# Designing a minibinder against a DUF5714 domain-containing protein

Target sequence: MHGPEHHFLVPALLLTSYSLVTGEREALGGRLKRARERAAMVRGGSCGTHGACRAAIGTGIFVSIITGSTPLSWREWMLSNLMTGRSLHEVALAGGPRCCKRNTYIAILAAVSFVKEEWGIPIPVRRKLACEFSDLNRECRLAECPFYPGGDGGHQDA

Starting binder: AISKIIIEDKSSYNPKTNEIIPDVKLTSPDFSVYFKATKKGTKLYFDDGSSIEVGTDEANRSYIKKNGKKYYLP

A model of the two together, with the target as the first chain:
Amino acid sequence: MHGPEHHFLVPALLLTSYSLVTGEREALGGRLKRARERAAMVRGGSCGTHGACRAAIGTGIFVSIITGSTPLSWREWMLSNLMTGRSLHEVALAGGPRCCKRNTYIAILAAVSFVKEEWGIPIPVRRKLACEFSDLNRECRLAECPFYPGGDGGHQDA
Amino acid sequence: AISKIIIEDKSSYNPKTNEIIPDVKLTSPDFSVYFKATKKGTKLYFDDGSSIEVGTDEANRSYIKKNGKKYYLP
Repeated sequence: MHGPEHHFLVPALLLTSYSLVTGEREALGGRLKRARERAAMVRGGSCGTHGACRAAIGTGIFVSIITGSTPLSWREWMLSNLMTGRSLHEVALAGGPRCCKRNTYIAILAAVSFVKEEWGIPIPVRRKLACEFSDLNRECRLAECPFYPGGDGGHQDA
Repeated sequence: AISKIIIEDKSSYNPKTNEIIPDVKLTSPDFSVYFKATKKGTKLYFDDGSSIEVGTDEANRSYIKKNGKKYYLP
């Protein structure tokens, strides 16, 4: 349950939501292009083979782009790495086996919290009631997933 | 007042490729944006009728496309 466009989704949703909240609409196209390029560099299965979930990396890509982080930056570099580390920690605590959709939403919620804590910018994201992927995902955690249809986790606010 | 942004995820799954095909709508009182997979990438539709496509061409070059015009520069 993977795909190159799905791995772009984390930074894409975050960048778009960020631009809606801050009014930075003209920069969005270029930021999306850069995010897609960077997301494409992360190979599928990296969560298991490298201990580096692509959804978590996607949150770091988001912070790197909005801050202009480079390998030579210092505060922006730190923030980008802290973002990835925070979301990776949350995804890891949810446990395996992987569910890329579950991990995507965990990562998005971690990033929303990070942005509010770091810059005071509220991006109050919530997901509609239930995951529509459960029947298609042979690795689905069913009721153990907070996003499973009919479960307690169907309402997620930032 | 802070507007809530609702993520409505209607992405589908292609079992032949083992890929999720993005189909996601962001909605708030002020905006809506629809993300849909295309053959070459992802297209965003804004409620003002404008759109942005981000994709990769046949030469493996990344582009944005706005109102039918492609831009390759960062």

The structures and outcomes described here are a model's predictions, plausible but not checked by experiment.

## Tyrosine in place of Ile64

This variant scores above the starting design and becomes the template, the design that further changes build on. Ile64, on the binder's last strand, rests against the target's helical Gly29 and Lys33, and tyrosine reaches Gly30 as well. Glycines leave a flat patch on a helix, which probably suits a broad ring. Binder Lys66 also gains a salt bridge to target Glu26, although binder Ser62 loses a hydrogen bond.

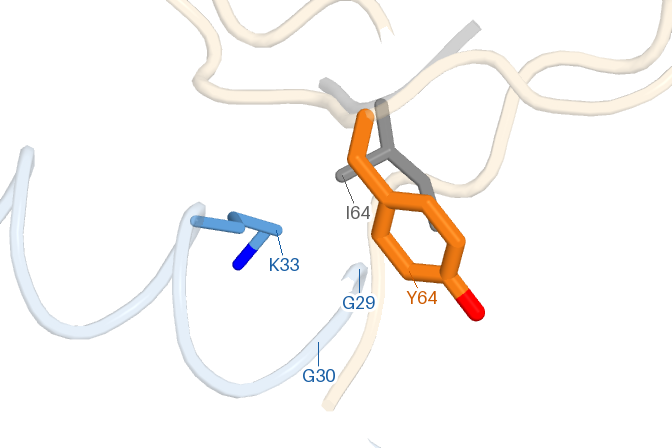
Tyrosine in place of Ile64 beside target Gly29, Gly30 and Lys33, with the old side chain gray, the new one orange and the target's residues blue. Throughout, dashed lines are the polar contacts of just the one model drawn; some don't hold up in repeat predictions, and the text doesn't count them.

## Proline in place of Lys4

The variant scores level with the template and is not kept. In this loop before the first strand, lysine and proline alike only graze target Pro124 and Arg126, so little seems to depend on the side chain.

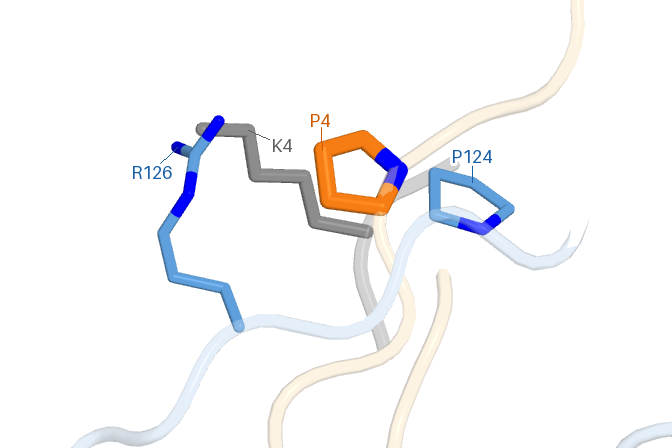
Proline in place of Lys4, near target Pro124 and Arg126.

## Isoleucine in place of Pro22

Isoleucine here scores far below the template, and the model cannot place the binder reliably. Pro22 lies in a loop against target Glu5 and His6. Its ring restricts the backbone and may hold a turn that isoleucine cannot.

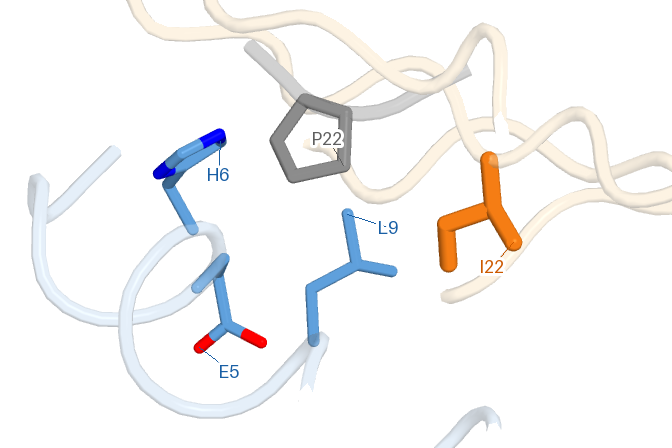
Isoleucine in place of Pro22, laid onto the template's pose, with target Glu5, His6 and Leu9.

## Phenylalanine in place of Leu44

This change scores far below the template. Leu44, on the sixth strand, touches target Thr16 and Leu32; phenylalanine keeps Leu32 and trades Thr16 for Phe8 and Ala12. Elsewhere some contacts form, while those from binder Ile5 to target Val125 and binder Val24 to target Leu9 disappear. The ring's surroundings look suitably nonpolar, so its own contacts do not explain the drop.

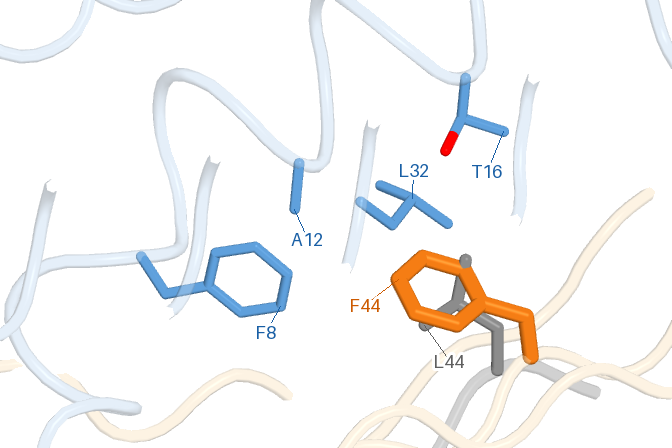
Phenylalanine in place of Leu44, among target Phe8, Ala12, Thr16 and Leu32.

## Tryptophan in place of Phe46

Far below the template is where this variant scores, with no dependable binding position. Phe46, also on the sixth strand, meets target Leu28. Tryptophan is still aromatic, but its double ring may be too large for the space.

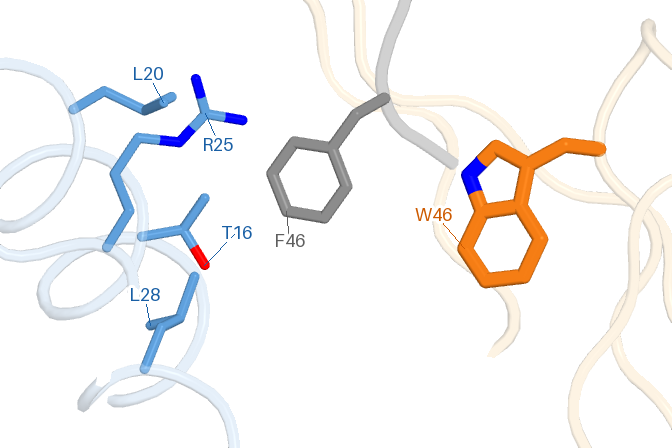
Tryptophan in place of Phe46, laid onto the template's pose, with target Thr16, Leu20, Arg25 and Leu28.

## Threonine in place of Leu26

The variant scores far below the template, and its placement is uncertain. Leu26 extends from the fourth strand to Leu13 and Thr16 on a target helix. Shorter, more polar threonine probably cannot cover that surface.

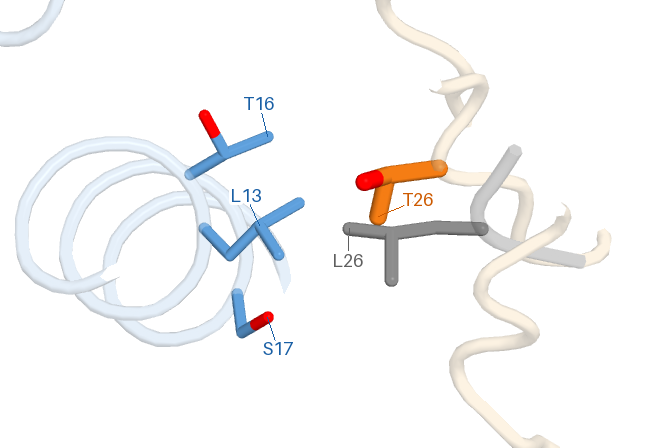
Threonine in place of Leu26, near target Leu13, Thr16 and Ser17.

## Serine in place of Gly41

Serine scores on a par with the template, which stays as it is. Both residues only brush target Glu5 and Arg36, suggesting that this loop has room for a small side chain but little use for it.

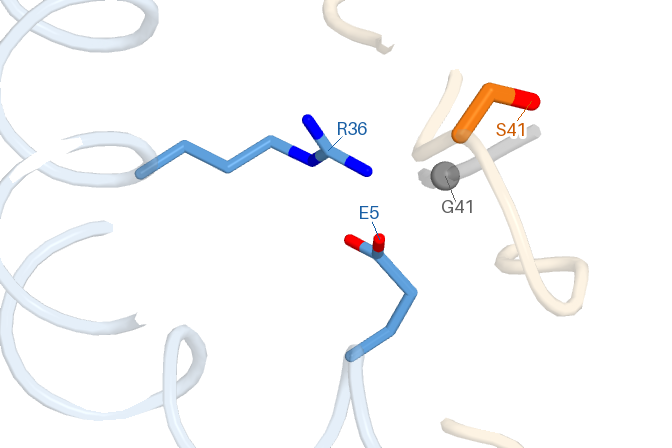
Serine in place of Gly41, near target Glu5 and Arg36.

## Leucine in place of Val33

With leucine, the binder scores far below the template and has no trustworthy docking position. Val33, on the fifth strand, sits against target Thr16. One extra carbon may crowd the helix, and valine's branching near the backbone generally suits a strand better.

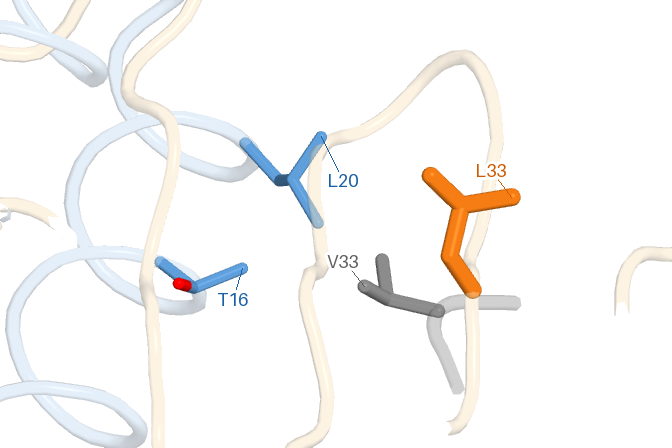
Leucine in place of Val33, laid onto the template's pose, with target Thr16 and Leu20.

## Tryptophan in place of Ser11, methionine in place of Ile21, tyrosine in place of Thr42

Together these score far below the template. Trp11 reaches from its loop to target Met1, Phe133 and Leu136, where serine made little contact. Position 21 stays clear of the target with either residue. Tyr42, on the sixth strand, touches target Glu5, Phe8 and Leu9 but gives up threonine's hydrogen bond to Glu5. That loss may matter, though no single change can be blamed.

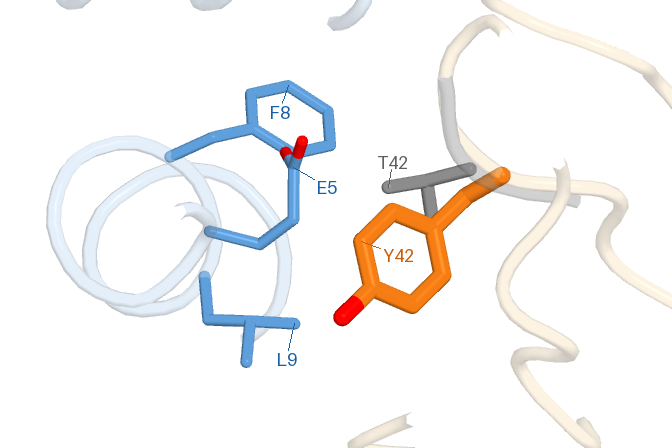
Tyrosine in place of Thr42, beside target Glu5, Phe8 and Leu9.

## Tyrosine in place of Asp9

This variant scores far below the template. Asp9, on the first strand, forms a salt bridge with target Lys101 and a hydrogen bond with Tyr105. Tyrosine still touches both, reaches target Leu9 and hydrogen-bonds to His6, but loses the two original bonds. A negative charge beside Lys101 appears to be worth more than added surface.

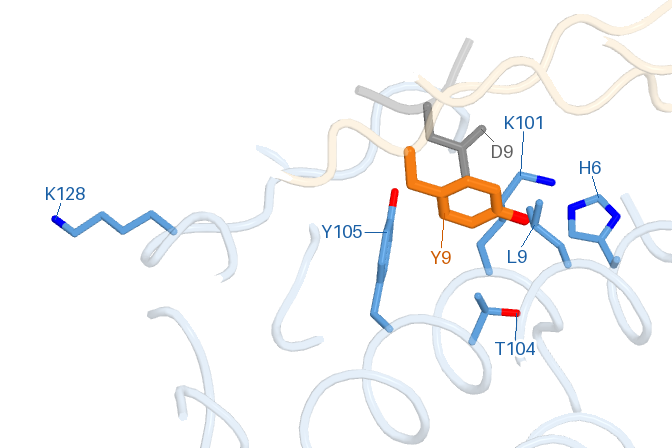
Tyrosine in place of Asp9, with target His6, Leu9, Lys101 and Tyr105.

## Lysine in place of Ile6

The change scores about even with the template and is set aside. Ile6 lies along target Arg126, and lysine brings a like charge close to it. New contacts from the first-strand neighbors, binder Ile5 and Ile7, may offset the repulsion.

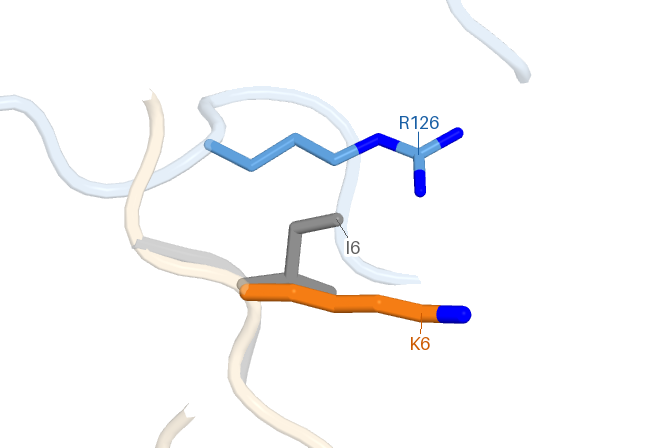
Lysine in place of Ile6, beside target Arg126.

## Serine in place of Val24 and Val54, phenylalanine in place of Gly55

The combination scores far below the template, and the binder sits differently. On the fourth strand, Ser24 loses valine's contact with target Leu9. On the seventh, Val54 met target Phe8, Leu32 and Arg36, whereas Ser54 meets only Gly29. Gly55 grazed target Arg36, and Phe55 finds no lasting partner. Removing two nonpolar contacts is a plausible cause, but the changes are not tested separately.

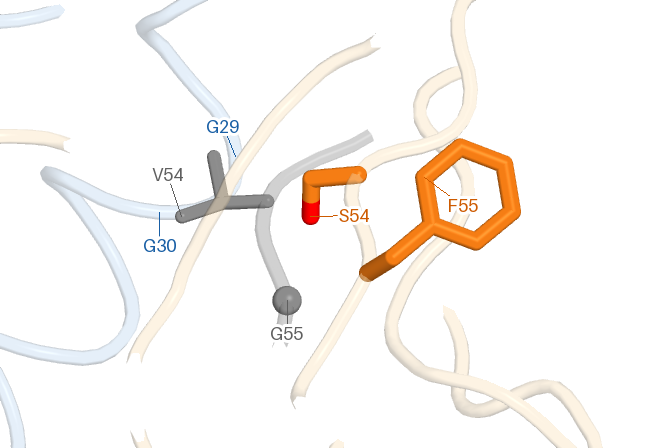
Serine in place of Val54 and phenylalanine in place of Gly55, near target Gly29 and Gly30, with the old binder laid onto the new pose.

## Proline in place of Ile2 and Lys4, phenylalanine in place of Leu44

This variant scores above the template and replaces it, carrying all three changes forward. In the opening loop, Pro2 settles against target Pro122 and Pro124, and Pro4 against Arg126, where the old residues made only glancing contact. Phe44 again meets target Phe8, Ala12 and Leu32, but this time binder Ile5 keeps its contact with target Val125.

Alone, Pro4 makes no difference and Phe44 scores far lower, while Pro2 is never tried by itself. Perhaps a stiffer loop steadies the first strand enough to accommodate the ring. The gain can be credited only to the combination.

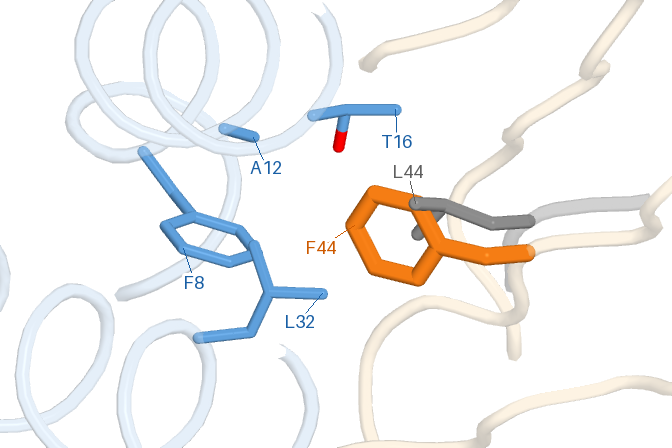
Phenylalanine in place of Leu44 in the three-change variant, among target Phe8, Ala12, Thr16 and Leu32.

## Aspartate in place of Glu8, arginine in place of Lys40, histidine in place of Phe46

These changes score far below the new template. On the first strand, the shorter Asp8 still touches target Lys128 but loses the salt bridge. Arg40 preserves its loop's backbone hydrogen bond to target Arg36. His46 abandons target Leu20 and Leu28 to hydrogen-bond with Arg25. Either the lost salt bridge or the lost nonpolar contact could be responsible.

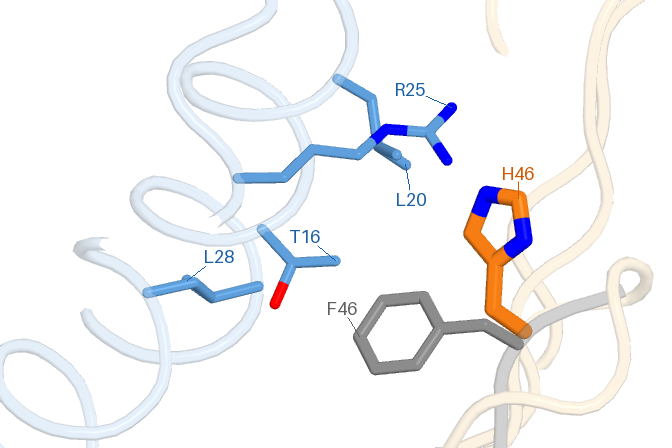
Histidine in place of Phe46, with target Thr16, Leu20, Arg25 and Leu28.

## Glutamine in place of Phe44

Glutamine scores far below the template, leaving the binder's position in doubt. Phe44 sits among target Phe8, Ala12 and Leu32, which offer a polar amide no side-chain partner for hydrogen bonding. Both leucine and phenylalanine have served in a template, so the site probably needs a nonpolar residue.

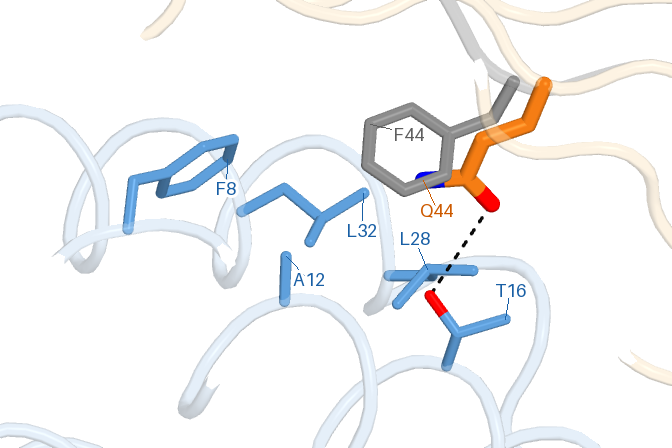
Glutamine in place of Phe44, near target Phe8, Ala12 and Leu32.

## Methionine in place of Ile7, valine in place of Pro22, glutamate in place of Asp48

The variant scores far below the template, and no convincing complex emerges. Ile7 touches target Leu13, Tyr105 and Val125 while its backbone pairs with Arg126 and Lys128; flexible methionine may support that strand less well. Asp48, in a loop, only skims target Arg25. Losing Pro22, beside target Glu5, is also suspect given the isoleucine result, but the effects cannot be separated.

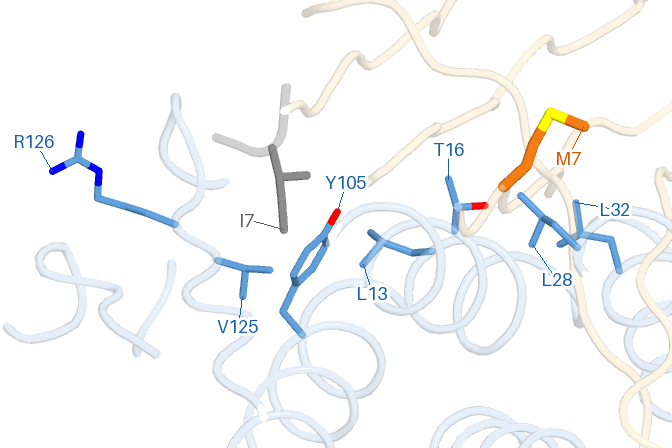
Methionine in place of Ile7, laid onto the template's pose, with target Leu13, Tyr105, Val125 and Arg126.

## Isoleucine in place of Pro22

Made on the current template, this change again scores far below it, with no reliable placement. Pro22 here touches only target Glu5, so the repeated result suggests that its backbone shape matters more than its contacts.

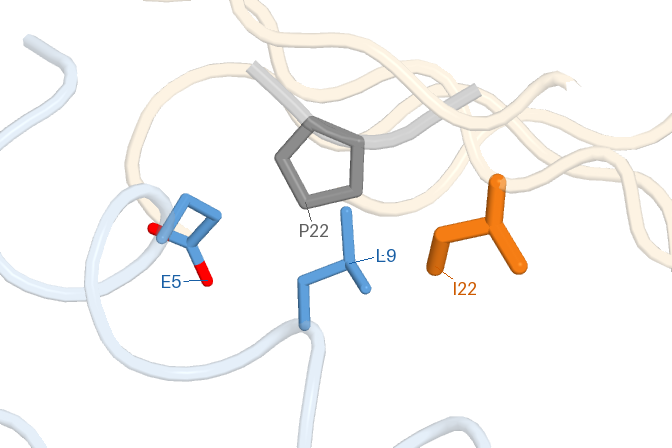
Isoleucine in place of Pro22, laid onto the current template's pose, with target Glu5 and Leu9.

## The resulting design

The best design carries Pro2, Pro4, Phe44 and Tyr64. It scores far above the starting binder, and its interface is predicted with confidence.

Final sequence: APSPIIIEDKSSYNPKTNEIIPDVKLTSPDFSVYFKATKKGTKFYFDDGSSIEVGTDEANRSYYKKNGKKYYLP

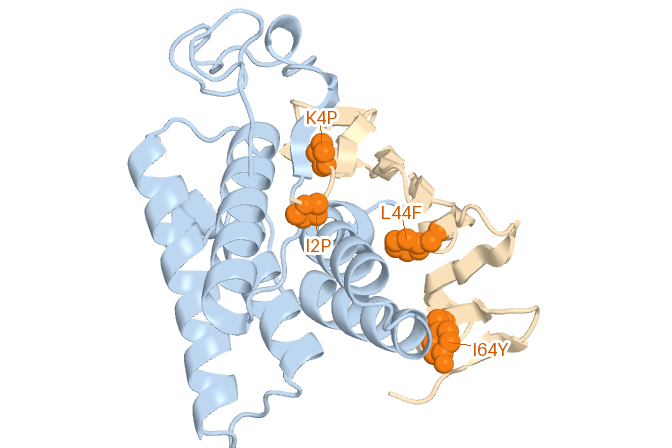
The whole final complex, with the target pale blue, the binder pale orange and the side chains that differ from the start as orange spheres.

## What this target wants from a binder

The predictions favor a binder that pairs a strand with the target and covers its helices with closely fitted nonpolar side chains. Binder Ile5 and Ile7 make backbone hydrogen bonds along target Pro124 to Lys128. Beside them, acidic Glu8 and Asp9 meet target Lys128 and Lys101.

Over the helices, the favored binder residues are Leu26 against target Leu13, compact Val33 against Thr16, Phe46 against Leu20 and Leu28, and Val54 against Phe8 and Leu32. Tyrosine at binder position 64 suits the target's Gly29 and Gly30 patch. Position 44 appears to need a nonpolar side chain, with phenylalanine favored only alongside Pro2 and Pro4.

The predictions argue against replacing binder Pro22, enlarging Val33 or Phe46, putting polar residues at 26 or 44, and removing Asp9's charge. Positions 4, 6 and 41 tolerate the changes tried, but gain nothing from them alone.